# Mutating a nanobody against an excinuclease ABC C subunit domain protein

The target is a bacterial excinuclease ABC C subunit domain protein: MGSGPPATLCVALRAGIMVNMYFFTYVLKSKVDHKLYVGWTIDLKKRLDQHNKGLVESTKSRKPFKLVYFEGCLSKEKAIRREKQLKTGFGRAYLKRRI

The starting nanobody, numbered sequentially along the chain, is: QVKLQESGGGLVQPGGSLRLSCASSVPLSSIIAMGWYRQAPGKQRELVAGINNDGPTLYADSVKGRFTISRDDAKNTVFLQMNSLTTEDTAVYYCNAEIYRGGKLREYWGQGTQVTVSS

Folding the sequences together gives this model.
């Protein structure tokens, strides 16, 4: 079965329930420029930490960040599609109503 | 080159209906999001309705419940059904599409179609 965080593996062994790996589309808000960043990941906590440690080239000059929105699903392809959608003008209008 | 052609605008009385169409020169499956914007004289262009490539829609509050956006992938066309029109809906309506090309999100606009709601 697919690999995931250690906590996900522990849950997968309980009560015969398969634990699916989630894919997240997420939105950060820069505390420096107050503008949004949209990305996807399999591990929200780790990815936010990478952004705030300056380990992500596209955002290192804009750190630190606050996680302000995310969506989870069971499909990598759908998470990537959603990331692209949220970067559109339509996607930004959607986010303005949710954040 | 991506081309968008609007049609269906015109003059209508208050309470009337119009259906706008936007034909795309490329398959709708290649477009991330499509939508309709409008601009009244002296006003900024505003989003009216949008539809994602996987179906979800969004509406401006001023049109929710009266307007419906839809798509027909076989015809490469997006529609805006406008019901219960008021004079506040008078504007030029523009079709918009956003597409990744060359790794960059690009935006394309139609030339606009006039909708006039008047007695």
């Amino acid at each position: 079965m697919g690999s995931g965080p250690p906590a996900t593996l522990c849950v997968a062994l309980r009560a015969g329930i398969m634990v699916n790996m989630y894919f997240f589309t997420y939105v950060l808000k820069s505390k420096v420029d107050h503008k949004l960043y949209v990305g996807w990941t399999i591990d929200l906590k780790k990815r936010l930490d990478q952004h705030n440690k300056g380990l992500v080239e596209s955002t290192k000059s804009r750190k630190p960040f606050k996680l302000v929105y995310f969506e989870g699903c069971l499909s990598k392809e759908k998470a990537i599609r959603r990331e692209k959608q949220l970067k559109t003008g339509f996607g930004r209008a959607y986010l303005k109503r949710r954040i | 080159q991506v081309k968008l052609q609007e049609s269906g605008g015109g003059l209508v009385q208050p309470g009337g209906s119009l259906r706008l169409s936007c034909a795309s020169s490329v398959p709708l499956s290649s477009i991330i999001a499509m939508g309709w914007y409008r601009q009244a004289p002296g006003k900024q262009r505003e989003l009216v309705a949008g539809i994602n490539n996987d179906g979800p829609t969004l509406y401006a509050d001023s049109v929710k419940g009266r307007f419906t956006i839809s798509r027909d992938d076989a015809k490469n066309t997006v529609f805006l059904q406008m019901n219960s029109l008021t004079t506040e809906d008078t504007a030029v309506y523009y079709c918009n599409a956003e597409i990744y090309r060359g790794g960059k999100l690009r935006e394309y606009w139609g030339q606009g179609t006039q909708v006039t709601v008047s007695s």

All structures and binding outcomes here come from computational prediction, not from measurement.

1. The first mutant is L105W, in the nanobody's CDR3, where Leu105 rests against the target's Lys87 and Thr88. The mutation is predicted to be harmful. The tryptophan version has no reliable modelled pose, so there are no new contacts to inspect. A rigid double ring may be too bulky for the place that leucine occupies. The starting sequence remains the working design.

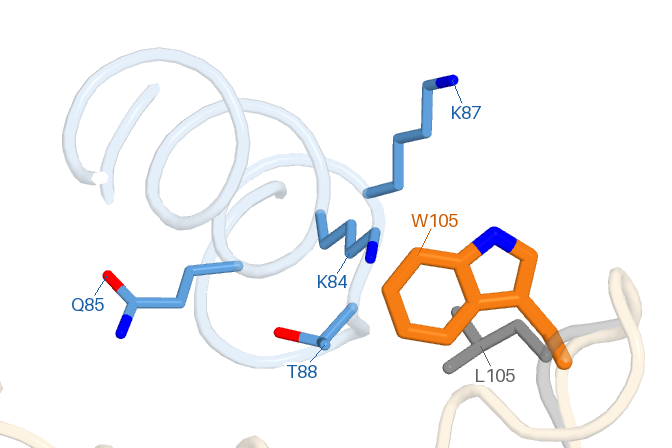
L105W beside the target's Lys84, Gln85, Lys87 and Thr88, with the old side chain in gray, the new one in orange and target residues in blue. Only one of the repeated predictions is pictured each time, with dashes for its possible hydrogen bonds; the discussion ignores those that don't recur across predictions.

2. N53D and D54E change neighboring positions in CDR2. Both original residues hydrogen bond to the target's Gln85, and Asp54 also lies against its Arg81 and forms a salt bridge with it. Together the mutations give a predicted gain. Asp53 and Glu54 preserve those interactions, although the nanobody's Ala33 loses touch with the target's Phe90, and its Asn52 with Gln85. An extra negative charge plausibly suits this helix, which is rich in lysine and arginine, but the pair doesn't reveal which mutation matters. Both enter the working design.

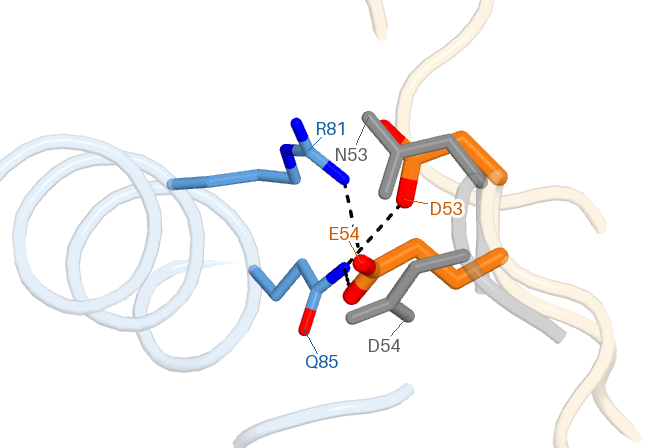
N53D and D54E with the target's Arg81 and Gln85.

3. A33Q lengthens a small CDR1 side chain that sits against the target's Thr88. The predicted effect is strongly negative, and the model cannot settle on a convincing complex. Alanine probably fits because the two proteins come close here, leaving little room for a long side chain with a polar tip. Ala33 stays.

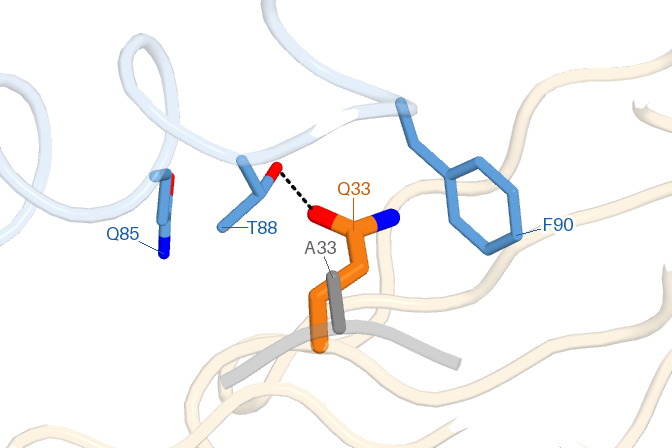
A33Q near the target's Gln85, Thr88 and Phe90.

4. This mutant combines Y59W in CDR2 with L105Q in CDR3. Tyr59 hydrogen bonds through its backbone to the target's Arg97, while Leu105 touches the target's Lys87 and Thr88. The result is a large predicted loss, with no trustworthy pose. Tryptophan could disturb the backbone around position 59, or glutamine could be a poor substitute for leucine's nonpolar surface. The two effects can't be separated, and neither mutation is kept.

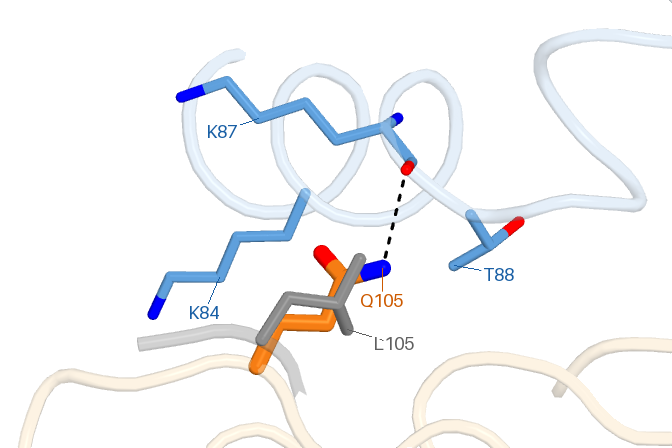
L105Q alongside the target's Lys84, Lys87 and Thr88.

5. N52F puts an aromatic ring in CDR2, in place of an asparagine whose remaining contact is with the target's Phe90. It is predicted to be helpful. Phe52 lies against the target's Gln85, Phe90 and Gly91. The nanobody's Ala33 and Tyr37 now reach Phe90 as well, and its Ile32 meets the target's Lys84. In exchange, Glu54 loses its hydrogen bond to Gln85 and Leu105 moves off Lys87. The likely benefit is a better nonpolar enclosure for Phe90, a hydrophobic residue on an otherwise largely polar surface. Phe52 joins the working design.

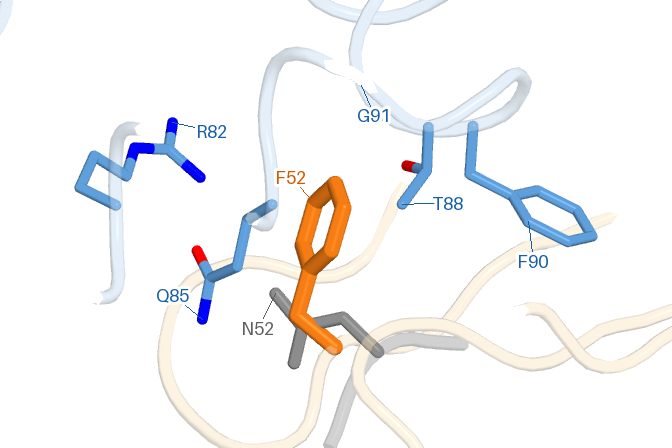
N52F among the target's Arg82, Gln85, Thr88, Phe90 and Gly91.

6. F52E and D53W come next, both in CDR2. Phe52 contacts the target's Gln85, Phe90 and Gly91, and Asp53 by now forms a salt bridge with the target's Arg81 and a hydrogen bond with Gln85. The pair is predicted to be very harmful, and no dependable pose emerges. One mutation puts a charge beside a hydrophobic ring, while the other replaces a small acid with a bulky aromatic in a polar spot. Either could account for the result, and the working design keeps Phe52 and Asp53.

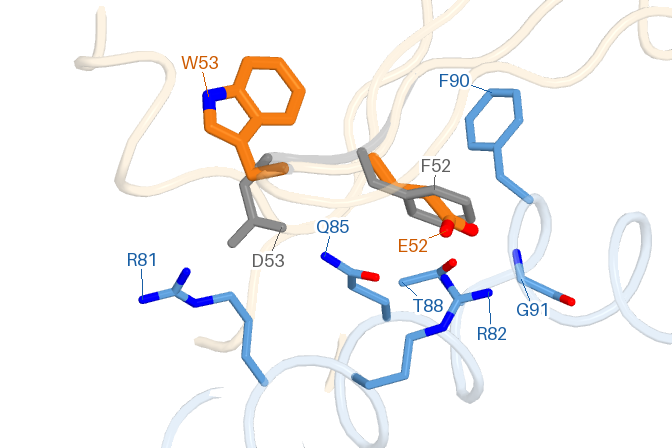
F52E and D53W, overlaid on the earlier design's pose, with the target's Arg81, Arg82, Gln85, Thr88, Phe90 and Gly91.

7. G35F adds a ring at the end of CDR1, where Gly35 only grazes the target's Phe90. Here the predicted loss is large, and the nanobody has no well-defined placement on the target. Having no side chain may be glycine's contribution: it leaves a hollow for Phe90, which another ring would compete to fill. Gly35 is retained.

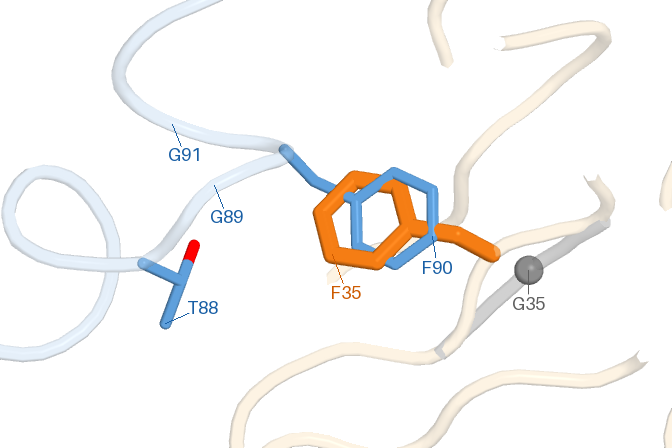
G35F, overlaid on the earlier design's pose, near the target's Thr88, Gly89, Phe90 and Gly91.

8. N96R changes a residue at the base of CDR3 that also touches the target's Phe90. The predicted effect is positive. Arg96 keeps that contact, and the nanobody's Glu98 gains a hydrogen bond to the backbone of Phe90. Arginine's long stem and flat end can both lie against an aromatic ring, and its charge may help position the nearby glutamate. It makes no salt bridge with the target, so the benefit may be partly indirect. Arg96 is carried forward.

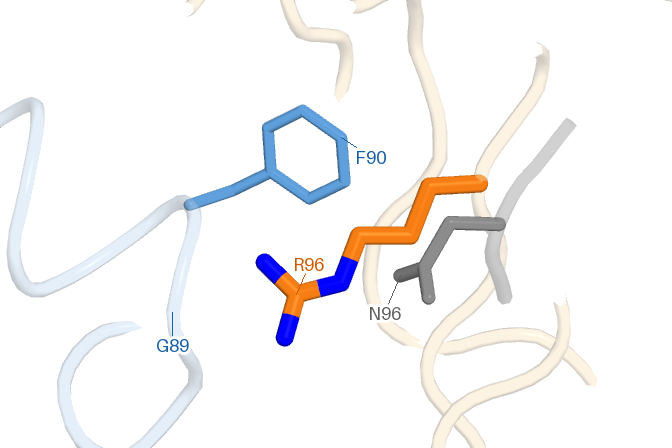
N96R next to the target's Gly89 and Phe90.

9. I32L in CDR1 is paired with E98S in CDR3. Ile32 leans on the target's Lys84 and Gln85, while Glu98 touches the target's Thr88 and hydrogen bonds to the backbone of Gly89 and Phe90. The combination brings a predicted loss. Leu32 adds contacts with Arg81 and Thr88 and a backbone hydrogen bond to Gln85, and the nanobody's Ser29 and Ile31 make backbone hydrogen bonds to Arg81. Ser98, however, keeps only the Thr88 contact, and CDR2 gives up interactions with the target's Arg82, Gln85 and Tyr94. Serine's short reach is a plausible culprit, though the leucine could also contribute. Both mutations are dropped.

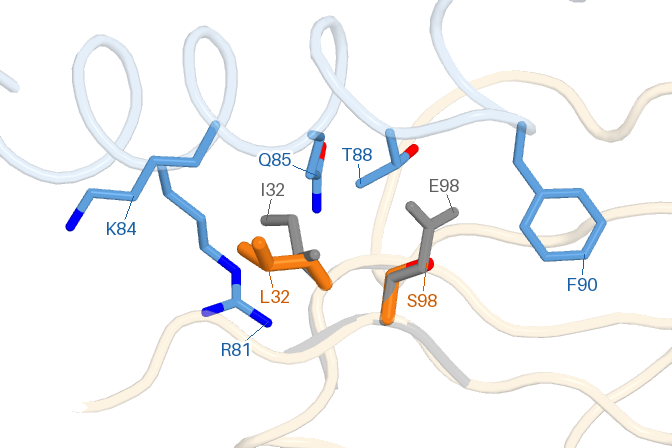
I32L and E98S, with the old binder overlaid on the new pose, beside the target's Arg81, Lys84, Gln85, Thr88 and Phe90.

10. D53N restores the original asparagine at a CDR2 position where aspartate hydrogen bonds to the target's Gln85. The reversal is predicted to be harmless, with no clear gain either. Asn53 makes the same hydrogen bond. Elsewhere, the nanobody's Phe52 picks up the target's Tyr94, and Glu54 loses a salt bridge it had formed with the target's Lys78. In this setting, a small polar side chain seems sufficient at position 53, charged or not. The working design keeps Asp53.

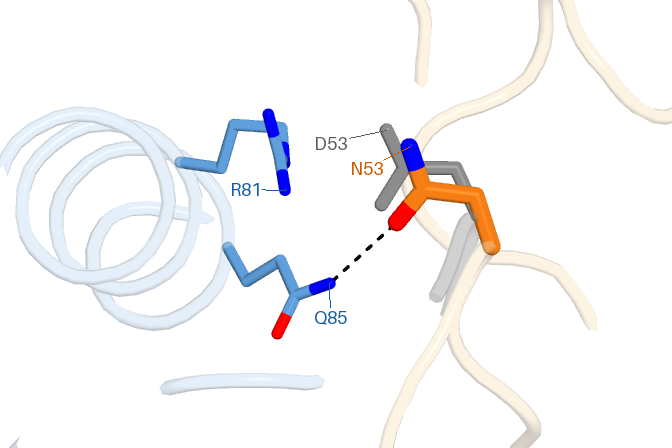
D53N with the target's Arg81 and Gln85.

11. G35M tries a flexible side chain at the CDR1 glycine that skims the target's Phe90. The predicted effect is negative. Met35 does contact Phe90, and the nanobody's Phe52, Leu58 and Glu98 gain contacts with the target's Tyr94, Arg97 and Gly89, respectively. But Tyr37 and Arg96 lose Phe90, and Ala33 loses the target's Thr88. Methionine appears to displace the ring from its other partners. Its flexibility may explain why it costs less than phenylalanine did, but both results favor leaving the space open with Gly35.

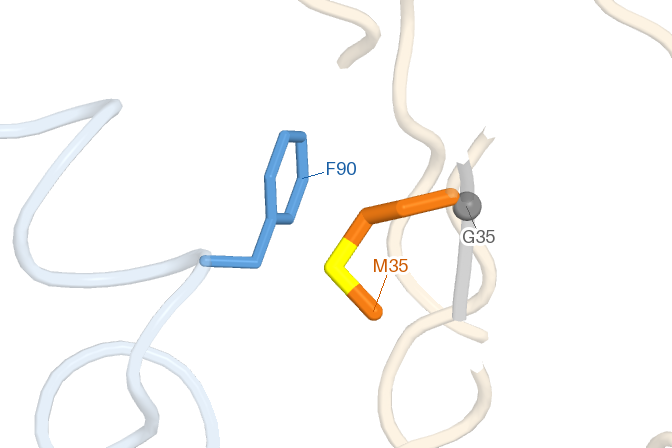
G35M beside the target's Phe90.

12. I32T puts a smaller, more polar residue in CDR1, where Ile32 lies along the target's Lys84 and Gln85. This mutant shows a predicted gain. Thr32 keeps those contacts and adds the target's Thr88. In CDR3, Glu98 now rests against the target's Phe90 and Tyr100 against its Lys87. Tyr100 loses a hydrogen bond to the backbone of Lys84, and CDR2 loses a backbone hydrogen bond to Gln85 and a contact with the target's Arg82. Threonine keeps isoleucine's branched shape with less bulk, which may let the nanobody settle more comfortably against this polar helix. It becomes part of the working design.

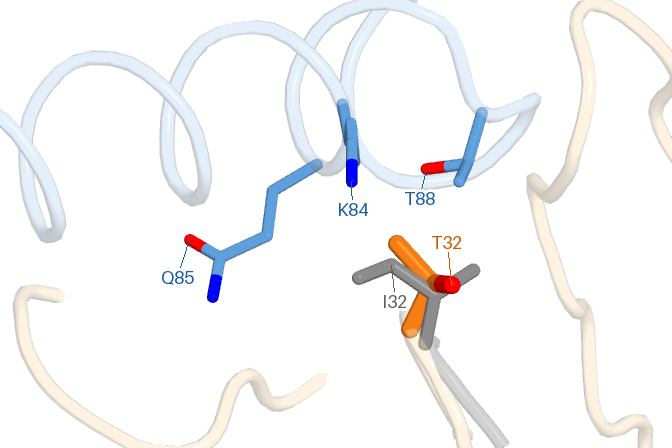
I32T against the target's Lys84, Gln85 and Thr88.

13. L105V shortens the CDR3 leucine, which at this stage touches only the target's Thr88. The predicted effect is neutral. Val105 just brushes the target's Lys87 and Thr88, so close contact here seems to be worth little. Alongside the tryptophan result, this suggests a position that tolerates trimming better than added bulk. With nothing gained, Leu105 stays.

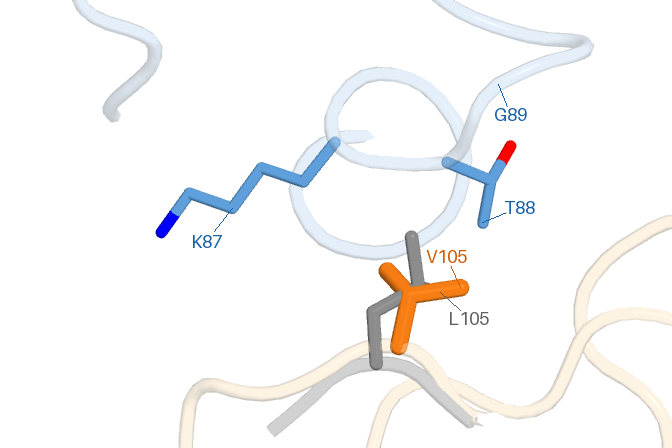
L105V near the target's Lys87, Thr88 and Gly89.

14. E54Q removes the charge from a CDR2 glutamate that forms a salt bridge with the target's Lys78. The mutation is predicted to be harmless, leaving the design about where it was. Gln54 hydrogen bonds to the target's Arg81 instead. The neighboring Asp53 loses its salt bridge with Arg81 and now bonds to the target's Gln85 through its backbone, while the nanobody's Phe52 and Pro56 reach the target's Tyr94 and Arg82, respectively. These polar partners seem able to rearrange at little cost. Glu54 remains in the working design.

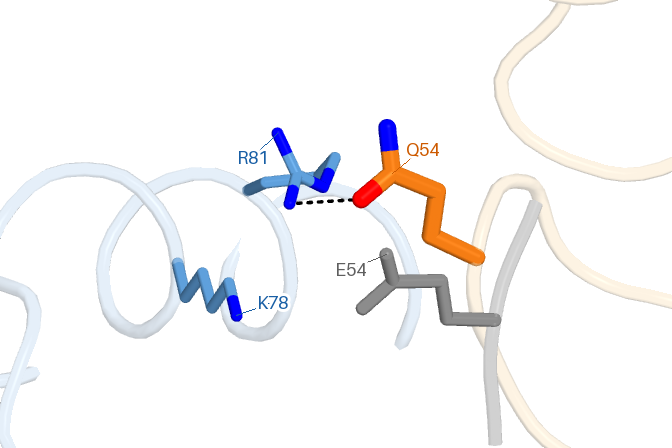
E54Q with the target's Lys78 and Arg81.

15. E98V places a short nonpolar residue in CDR3. Glu98 lies against the target's Thr88 and Phe90 and hydrogen bonds to the backbone of Gly89 and Phe90. The predicted effect is strongly negative. Val98 still touches Thr88 and Phe90, but the hydrogen bonds are gone. Backbone NH groups at the start of a helix often need an outside acceptor, which glutamate can supply and valine cannot. This single mutation makes a good case for the importance of those bonds, and it fits the earlier loss in the mutant carrying serine here. Glu98 is kept.

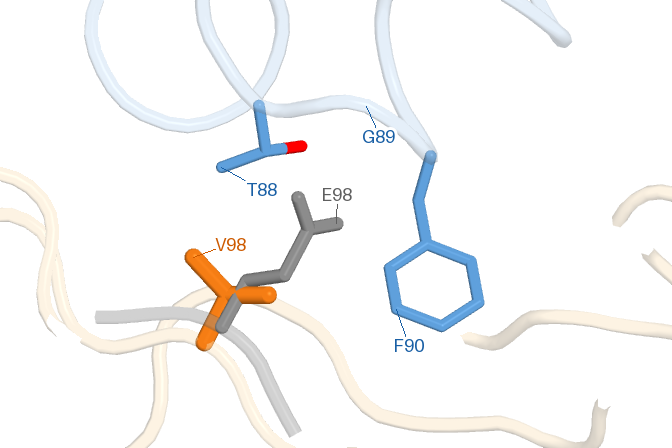
E98V beside the target's Thr88, Gly89 and Phe90.

16. F52K exchanges the CDR2 ring that contacts the target's Gln85, Phe90 and Gly91 for a flexible, positively charged chain. It is predicted to be very harmful, and the model finds no credible binding arrangement. Lysine lacks the broad nonpolar face that phenylalanine offers Phe90, and it brings a positive charge toward an already basic surface. The working design holds on to Phe52.

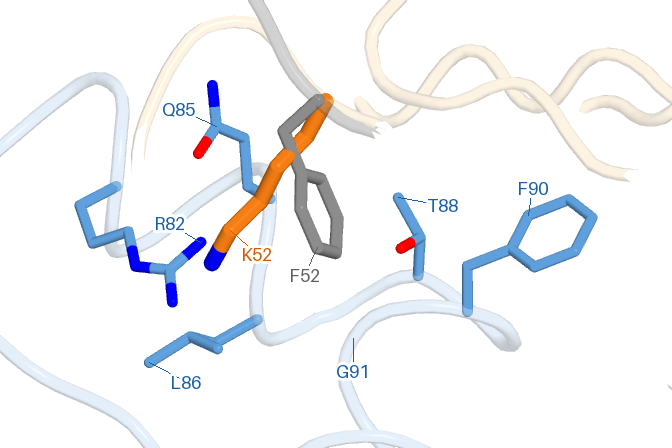
F52K, overlaid on the earlier design's pose, among the target's Arg82, Gln85, Leu86, Thr88, Phe90 and Gly91.

17. F52Y adds just a hydroxyl to the same ring, with its contacts to the target's Gln85, Phe90 and Gly91. The outcome is a large predicted loss. Tyr52 still touches Gln85 and makes a hydrogen bond to the backbone of Gly91, but it no longer lies against Phe90 or Gly91. Accommodating the hydroxyl probably shifts the ring out of its snug position, and the new bond doesn't make up for that. Phe52 stays.

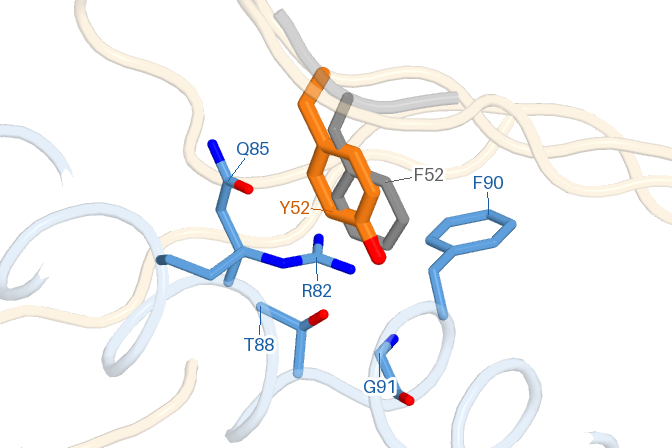
F52Y among the target's Arg82, Gln85, Thr88, Phe90 and Gly91.

The best design overall carries I32T, N52F, N53D, D54E and N96R. It has a confidently modelled interface and a large predicted gain over the starting nanobody.

Its sequence is: QVKLQESGGGLVQPGGSLRLSCASSVPLSSITAMGWYRQAPGKQRELVAGIFDEGPTLYADSVKGRFTISRDDAKNTVFLQMNSLTTEDTAVYYCRAEIYRGGKLREYWGQGTQVTVSS

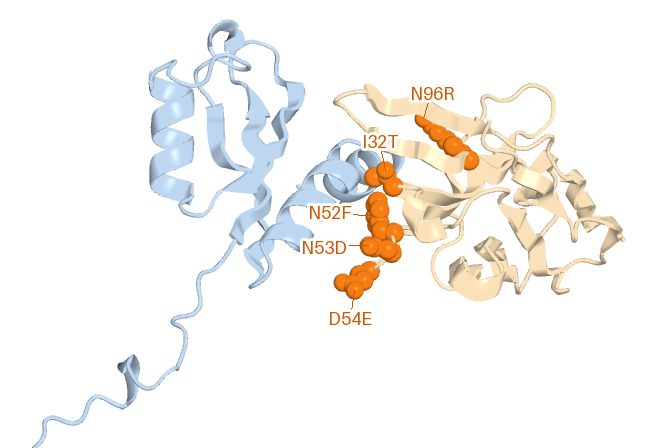
The whole final complex, with the target in pale blue, the nanobody in pale orange and the side chains that differ from the start as orange spheres.

The predictions favor a binder built around the target's Phe90 and the backbone next to it. In this nanobody, Ala33, Phe52, Arg96, Glu98 and the framework residues Tyr37 and Leu47 surround that ring. Phenylalanine is the preferred residue among those tried at position 52, and arginine does better than asparagine at 96. Position 98 appears to need an acceptor long enough to reach the backbone of the target's Gly89 and Phe90, as glutamate does. Positions 33 and 35 are best left as alanine and glycine.

Farther out, the predictions favor threonine at the nanobody's position 32, against the target's Lys84, Gln85 and Thr88. Polar residues suit positions 53 and 54, facing the target's Lys78, Arg81 and Gln85, and either acid can be replaced individually by its amide. A modest aliphatic side chain is enough at 105. The nanobody's Pro56, Leu58 and Tyr59 meet the target's helix from Ala93 to Arg97, and Tyr100 meets Lys84 and Lys87, but none of the four is tested alone.

The changes to avoid, by these predictions, are added bulk at the nanobody's positions 33, 35 and 105, a charge or a ring hydroxyl at 52, and loss of the acceptor at 98. New contacts are unlikely to pay off if they come at the expense of the fit around the target's Phe90.